The nanobody in this run covered a largely hydrophobic face of ribosomal silencing factor RsfS from Candidatus Kinetoplastibacterium, where a β-sheet met a helical stretch near the C-terminus and a neighbouring loop. All structures and binding effects described here were predicted by computation, not measured.

Target: MCIDKLQQNIIEILEDLKSQDIVILDTKSNTILFDKMIITTSSSNRHGRAIATNLYKTKNKLNKSIKIEGVENGDWIIVDLEDIVVHIMQKDYRDLYDLESLWNK

Starting nanobody: QVQLVESGGALVQPGGSLRLSCAASGFTLDDIVVRWYRQAPGKEREWVAGMLTISLLISYEDSVKGRFTISRDDARNTVYLQMNSLKPEDTAVYYCNVVKDEPYWGQGTQVTVSS

Structure prediction before any mutation:
């Protein structure tokens, strides 16, 4: 599956589950580990976990190894889909860590 | 108690190298965002480099890309900024910022590049 189709499938899931403020960043020049980063806002720990669970359930369809971190807390969940890494963050955590400014001057 | 201590600032000639350190105590470097900033005399503080440690996502300001390298040493609980091919315009006080549930700042370390 090409990275654009993977991205489209991820975005569809995020939108279907009503996550907010989806941002897509090209990270090819910043790391060798993945090509894109997607950041989205969850409304609660439970909402964030539901998004992560739904991404995980699609692993066979996406033909990807999926790793999830941060599920216990739920404030900041990281879903590693090899070529794309998804950050699911509650608003307070997203504002505090400000990952977008790592390459947005 | 949580502390960040920067070190490694010095006077160097153009073309020289320095390694800045940002040593953390009171927390581990897991799941943090580290940023280096610098402030030259009479100028606004500017972002230099950043790292998200959990995924090893690293980014640099354009003028330092290829010359500066951010890294970490978990055994020493320290983040580094390796600065190569230093230029007079790199002269500034360099600050380390770490976010782990709260933002933390060091006091800064002076880098001077002059012949």
């Amino acid at each position: 599956m090409c990275i654009d189709k993977l991205q489209q499938n991820i975005i569809e899931i995020l939108e279907d589950l009503k996550s907010q403020d989806i941002v897509i960043l090209d990270t090819k020049s910043n790391t060798i580990l993945f090509d894109k980063m997607i950041i989205t806002t969850s409304s609660s720990n439970r909402h964030g976990r539901a998004i992560a669970t739904n991404l995980y359930k699609t692993k066979n369809k996406l033909n990807k190894s999926i790793k999830i971190e941060g599920v216990e807390n739920g404030d900041w969940i990281i879903v590693d889909l090899e070529d794309i890494v998804v950050h699911i963050m509650q608003k307070d955590y997203r504002d505090l860590y400000d990952l977008e400014s790592l390459w947005n001057k | 108690q949580v502390q960040l201590v920067e070190s490694g600032g010095a006077l160097v000639q153009p073309g020289g190298s320095l390694r800045l350190s940002c040593a953390a105590s009171g927390f581990t470097l897991d799941d943090i965002v580290v940023r280096w900033y610098r402030q030259a005399p009479g100028k606004e503080r500017e972002w230099v480099a950043g790292m998200l440690t959990i995924s090893l996502l690293i980014s640099y300001e354009d003028s330092v890309k290829g010359r500066f390298t951010i890294s970490r040493d978990d055994a020493r609980n320290t983040v580094y900024l390796q600065m190569n091919s230093l230029k007079p315009e790199d002269t500034a006080v360099y600050y380390c910022n770490v976010v782990k549930d709260e933002p933390y700042w060091g006091q800064g370390t002076q880098v001077t590049v002059s012949s």

Numbering runs sequentially along each chain and follows no antibody scheme. Every change was made in the binder, on the current lead.

## Trial 1: positions 31 and 35

The pair p.Asp31Trp + p.Arg35Tyr ranked worse than the start. In CDR1, Asp31 had sat near the like charge of target Glu69, while Arg35 had hydrogen-bonded to target Ser101 and the backbone of Tyr97 and Asp98. The variant could not be placed reliably, and the effects of the two changes could not be separated.

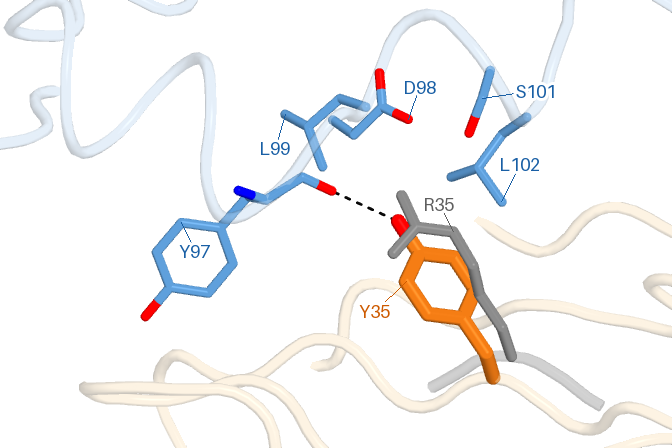
The p.Arg35Tyr change near target Tyr97, Asp98 and Ser101, with the old side chain gray, the new one orange and target residues blue. Dashes in these pictures mark polar contacts in a single prediction; the description keeps to bonds found in a majority of the models.

## Trial 2: position 99

With p.Val99Thr, predicted binding improved, giving a new lead. This CDR3 residue rested against target Leu96 and Tyr97 both before and after. Threonine keeps valine's branched shape while adding a hydroxyl, but no new contact explained the gain.

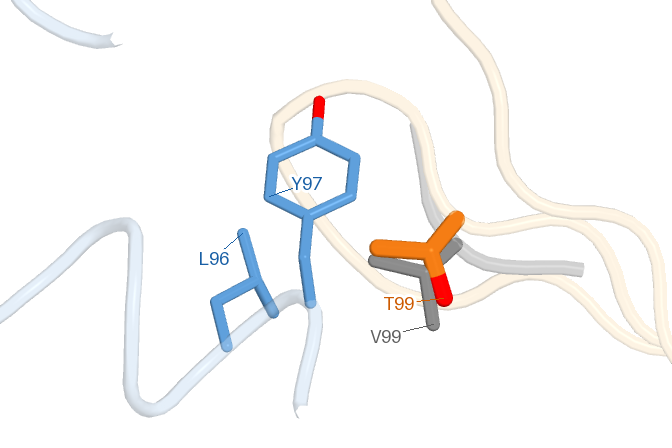
The p.Val99Thr change beside target Leu96 and Tyr97.

## Trial 3: position 54

The p.Ile54Val change left predicted binding essentially unchanged and was not kept. The shorter CDR2 side chain still reached target Ile78, so the extra carbon seemed dispensable. Elsewhere, binder Trp47 lost its packing on target Leu102, and binder Asp31 came near target Glu69.

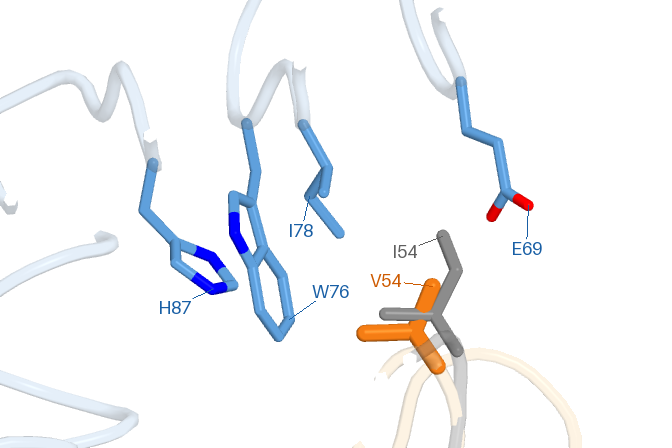
The p.Ile54Val change with target Glu69, Trp76 and Ile78.

## Trial 4: positions 31, 32 and 55

Combining p.Asp31Gly + p.Ile32Ser + p.Ser55Leu gave a design that ranked better and became the lead. In CDR2, Ser55 had only grazed target Leu33 and Phe34, whereas leucine settled against Phe34 and Val85. In CDR1, position 31 stayed marginal and position 32 had no lasting contact either way. Added hydrophobic burial was a plausible cause, though removing an acid may also have helped.

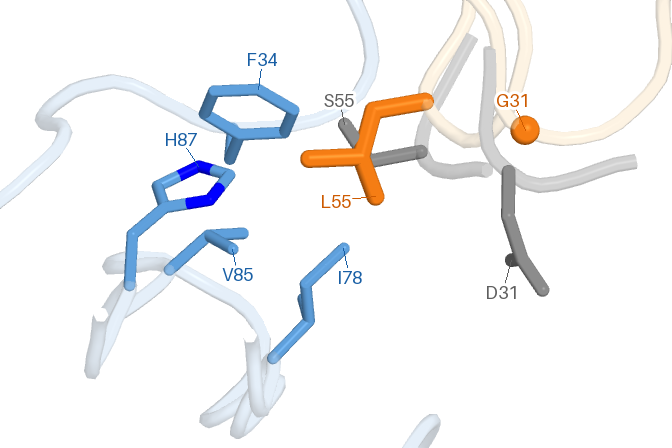
The p.Ser55Leu and p.Asp31Gly changes, shown with target Phe34, Ile78 and Val85.

## Trial 5: position 31

Predicted binding was reduced by p.Gly31Pro. Glycine had brushed target Trp76 and Tyr97, and proline brushed only Trp76. Binder Leu57 and Ser59 actually gained packing, on target Thr31 and Trp103 respectively, so the contacts did not explain the loss. Proline may have constrained CDR1 awkwardly.

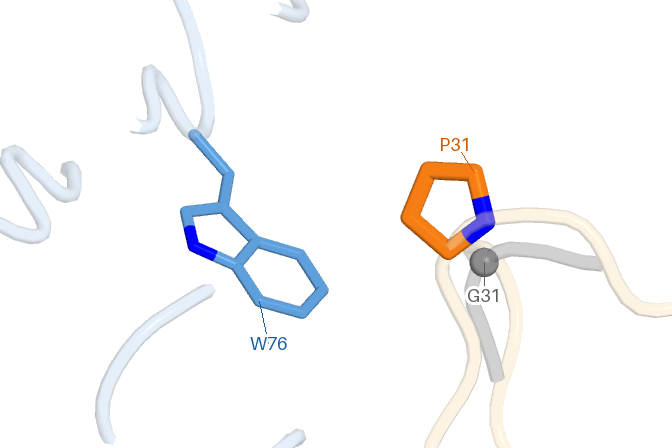
The p.Gly31Pro change next to target Trp76.

## Trial 6: position 55

The p.Leu55Trp variant ranked worse. Tryptophan kept leucine's contacts with target Phe34 and Val85, extended to Ile78 and Asp80, and hydrogen-bonded to His87. A wider footprint was therefore not enough; perhaps the large ring crowded the site or shielded the target's aspartate from water.

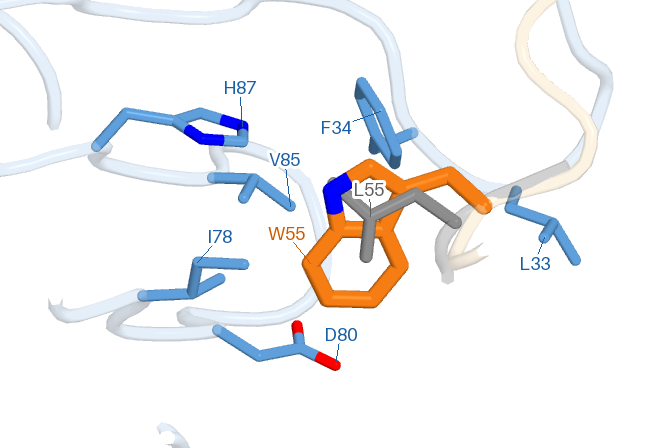
The p.Leu55Trp change among target Phe34, Ile78, Asp80, Val85 and His87.

## Trial 7: position 35

On its own, p.Arg35Tyr sharply reduced predicted binding, leaving no dependable model of the complex. Arginine had bonded to target Ser101 and the Tyr97 and Asp98 backbone while lying against Leu102. A guanidinium group can donate hydrogen bonds in several directions, which tyrosine's hydroxyl presumably could not reproduce.

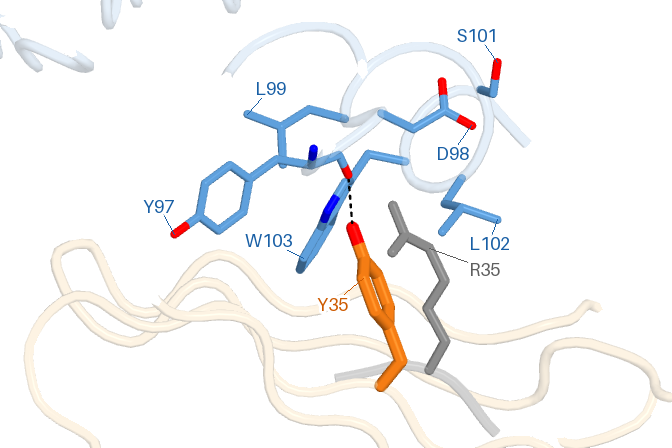
The p.Arg35Tyr change with target Tyr97, Asp98, Ser101 and Leu102.

## Trial 8: position 52

After p.Leu52Asn, the design ranked far worse. Leucine in CDR2 had nestled against target Trp76 and Leu99, and with asparagine the binding mode became uncertain. The two residues are similar in size, so the likely problem was a polar amide facing a greasy surface.

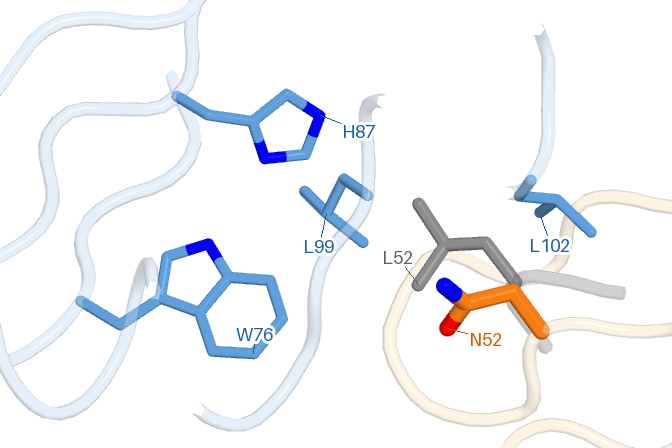
The p.Leu52Asn change near target Trp76 and Leu99.

## Trial 9: positions 56 to 58

The CDR2 changes p.Leu56Asn + p.Leu57Val + p.Ile58Lys improved predicted binding and were carried forward. Position 56 remained peripheral. Valine at 57 kept target Asn30, Phe34 and Trp103, gave up Thr27 and Met37, and picked up Thr31. Position 58 still bonded to target Asn30 through its main chain, which needs no particular side chain. Polar residues may have suited 56 and 58 better, but no change was tested alone.

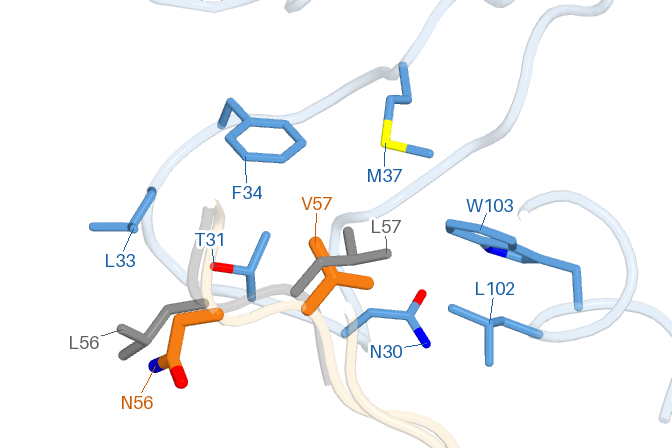
The p.Leu57Val and p.Leu56Asn changes with target Asn30, Thr31, Phe34 and Trp103.

## Trial 10: positions 33 and 54

With p.Val33Gly + p.Ile54Ala, the binder ranked far worse and had no trustworthy placement. Val33 in CDR1 had leaned on target Tyr97, and Ile54 in CDR2 on target Ile78. Trimming both probably removed too much hydrophobic contact, although either might have been chiefly responsible.

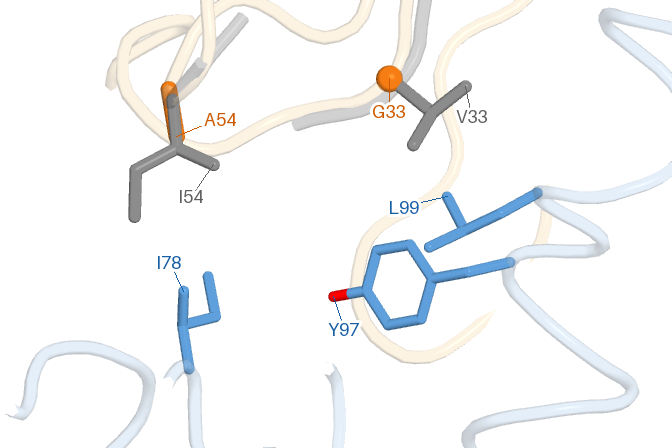
The p.Val33Gly and p.Ile54Ala changes, overlaid on the earlier design's pose, with target Ile78 and Tyr97.

## Trial 11: positions 50 and 57

The combination p.Gly50Leu + p.Val57Met greatly reduced predicted binding. In CDR2, Gly50 had just reached target Leu102, while Val57 had fitted against target Asn30, Thr31, Phe34 and Trp103. No convincing complex emerged. Since position 57 had earlier accommodated leucine, added bulk at 50 was the stronger suspect.

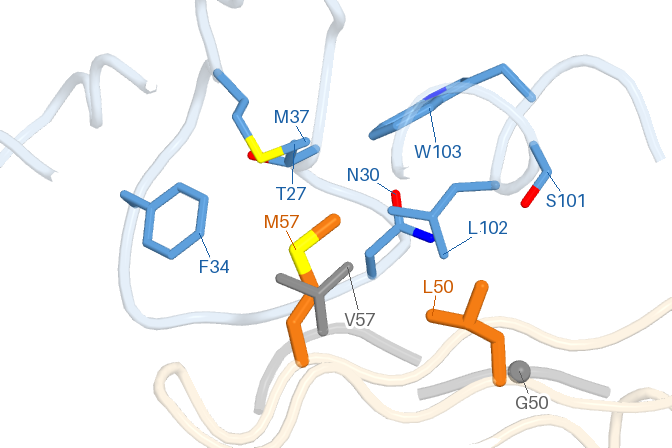
The p.Val57Met and p.Gly50Leu changes with target Asn30, Phe34, Leu102 and Trp103.

## Trial 12: position 50

The single change p.Gly50Arg ranked far worse. Glycine's light contact with target Leu102 gave way to a complex that could not be modelled with confidence. Together with the leucine variant, this suggested that glycine left room for the target's helix, room that a large side chain would take away.

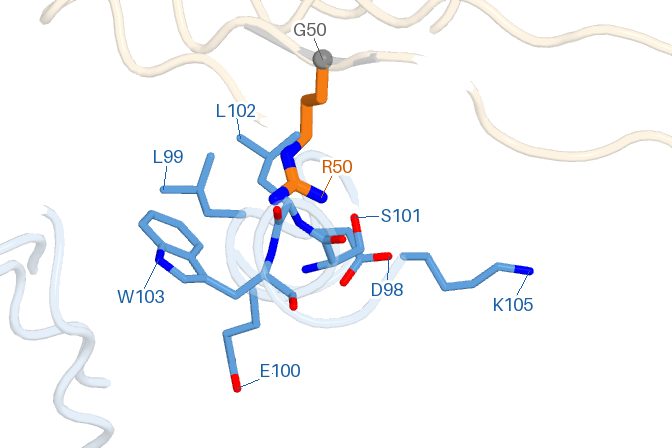
The p.Gly50Arg change, overlaid on the earlier design's pose, near target Ser101, Leu102 and Trp103.

## Trial 13: positions 31 and 103

Predicted binding improved with p.Gly31Leu + p.Pro103Lys, which became the lead. Both positions went from glancing contact to real packing: Leu31 in CDR1 against target Gly70 and Trp76, and Lys103 in CDR3 against target Leu96. Binder Leu55 and Asn56 gained main-chain hydrogen bonds to target Thr31, and binder Asp101 bonded to target Tyr93, although binder Ile54 slipped off target Ile78. Longer side chains at the rim plausibly helped, but the credit could not be divided.

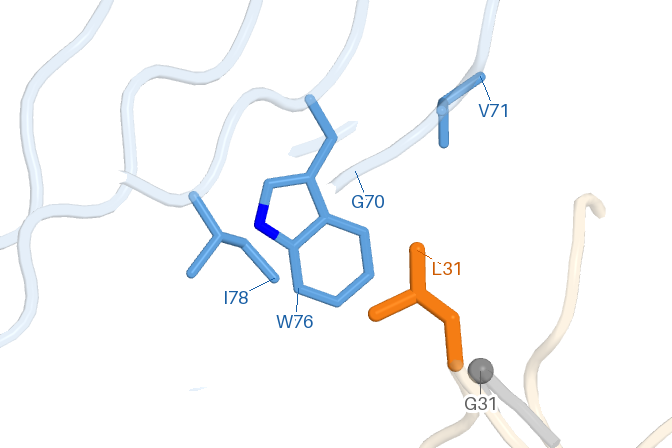
The p.Gly31Leu change with target Gly70 and Trp76.

## Trial 14: position 56

The p.Asn56Gly change ranked worse. Position 56 lost its main-chain hydrogen bond to target Thr31, as did binder Leu55, and binder Val57 traded packing on target Thr31 for Asn30. Glycine's flexibility may have loosened the CDR2 conformation that presented these backbone groups.

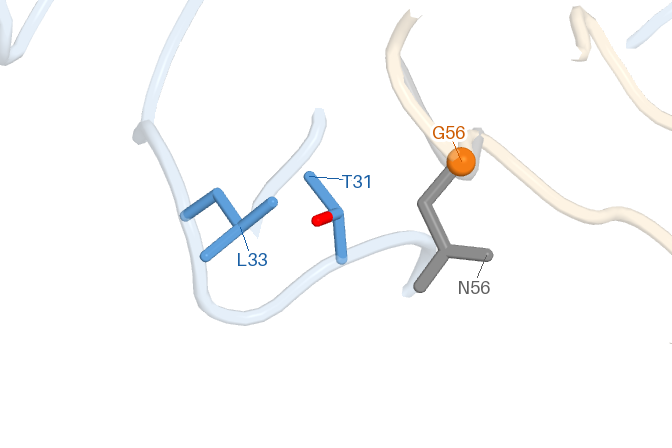
The p.Asn56Gly change beside target Thr31 and Leu33.

## Trial 15: position 52

Introducing p.Leu52Ser reduced predicted binding severely. With leucine's packing on target Trp76 and Leu99 removed, the nanobody again found no well-defined position. Two polar replacements of different sizes had now fared alike, pointing to a need for a hydrophobic side chain here.

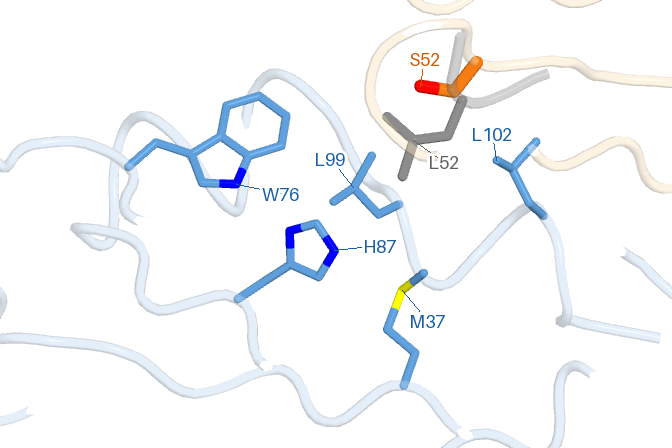
The p.Leu52Ser change with target Trp76, Leu99 and Leu102.

## Trial 16: positions 33 and 35

The double change p.Val33Lys + p.Arg35Gly ranked far worse. Valine had only skimmed the target helix, but Lys33 lay against target Tyr97 and took over arginine's hydrogen bonds to Ser101 and the Tyr97 and Asp98 backbone. Gly35 made no stable contact. Binder residues 55 to 57 lost their hold on target Thr31, despite new packing on target Val71 and Ile78. Reaching the same partners from another position apparently did not replace Arg35.

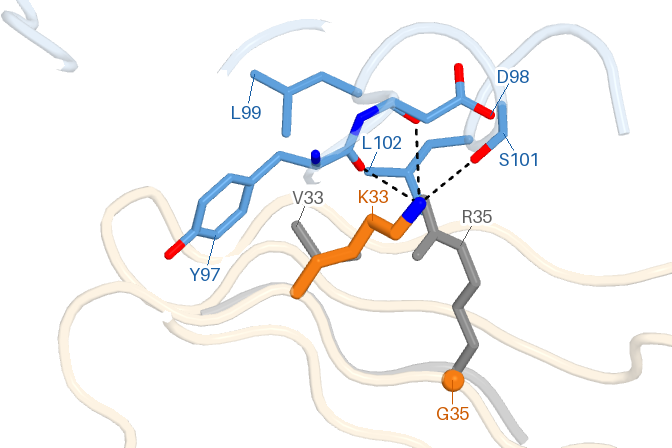
The p.Val33Lys and p.Arg35Gly changes near target Tyr97, Asp98 and Ser101.

## Trial 17: position 31

With p.Leu31Lys, predicted binding improved, and the variant took the lead. Lysine gave up target Gly70 but stayed against Trp76 and added a hydrogen bond to its backbone. Binder Ile54 gained packing on target Glu69 and Ile78, while binder Asp101 lost its bond to target Tyr93. A long aliphatic stem with a donor at its tip seemed to suit this site. Nearby target Glu69 may have favored the positive charge, though no salt bridge appeared.

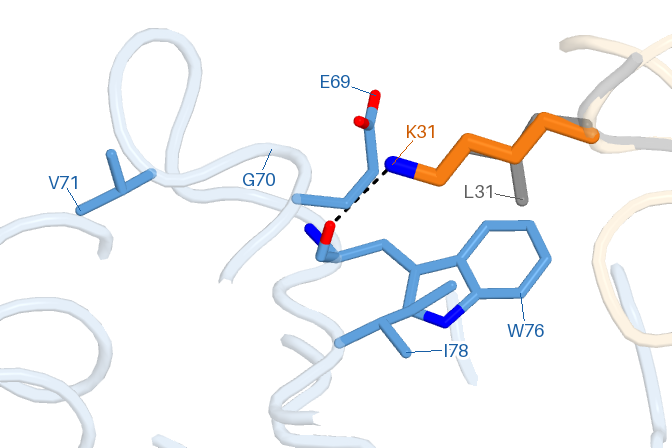
The p.Leu31Lys change with target Glu69, Gly70 and Trp76.

## Trial 18: position 31

The p.Lys31Asp change, restoring the starting residue, ranked worse. Aspartate kept neither the packing nor the hydrogen bond with target Trp76, and binder Ile54 lost target Glu69. It was probably too short, and its side chain could not donate to a backbone carbonyl.

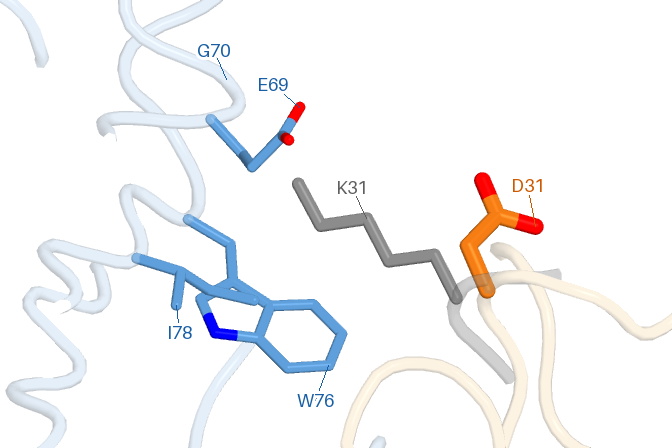
The p.Lys31Asp change with target Glu69 and Trp76.

## The resulting design

The best design came from trial 17 and ranked far better than the start, with a confidently predicted interface. It carried p.Asp31Lys + p.Ile32Ser + p.Ser55Leu + p.Leu56Asn + p.Leu57Val + p.Ile58Lys + p.Val99Thr + p.Pro103Lys.

Final sequence: QVQLVESGGALVQPGGSLRLSCAASGFTLDKSVVRWYRQAPGKEREWVAGMLTILNVKSYEDSVKGRFTISRDDARNTVYLQMNSLKPEDTAVYYCNVTKDEKYWGQGTQVTVSS

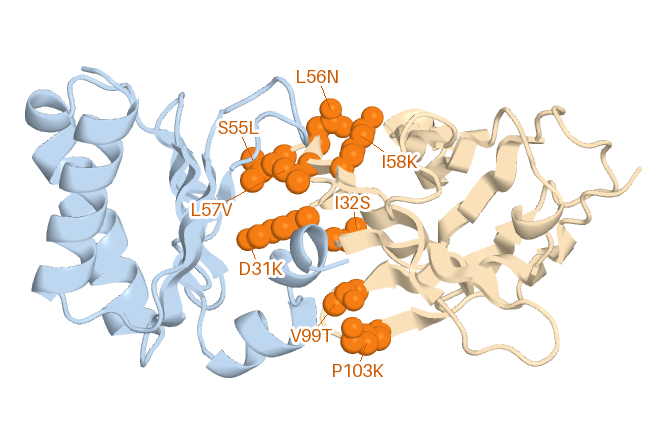
The whole final complex, with the target pale blue, the binder pale orange and side chains that differ from the start as orange spheres.

## What the target wanted

The predictions favored a binder anchored by Arg35, donating hydrogen bonds to the target helix around Tyr97 to Ser101, and by hydrophobic Leu52 against target Trp76 and Leu99, with glycine leaving space at binder position 50. Around these, they favored medium aliphatic side chains: isoleucine or valine at 54 against target Ile78, leucine at 55 against target Phe34 and Val85, and valine at 57 against target Phe34 and Trp103. The CDR2 backbone also held target Asn30 and Thr31. At the rim, the preferred binder residues were Lys31 on target Trp76, and Thr99 and Lys103 on target Leu96, the latter tested only in combination.

The models argued against replacing Arg35, polar residues at 52, bulk at 50, tryptophan at 55, glycine at 56, proline or aspartate at 31, and trimming 33 and 54 together.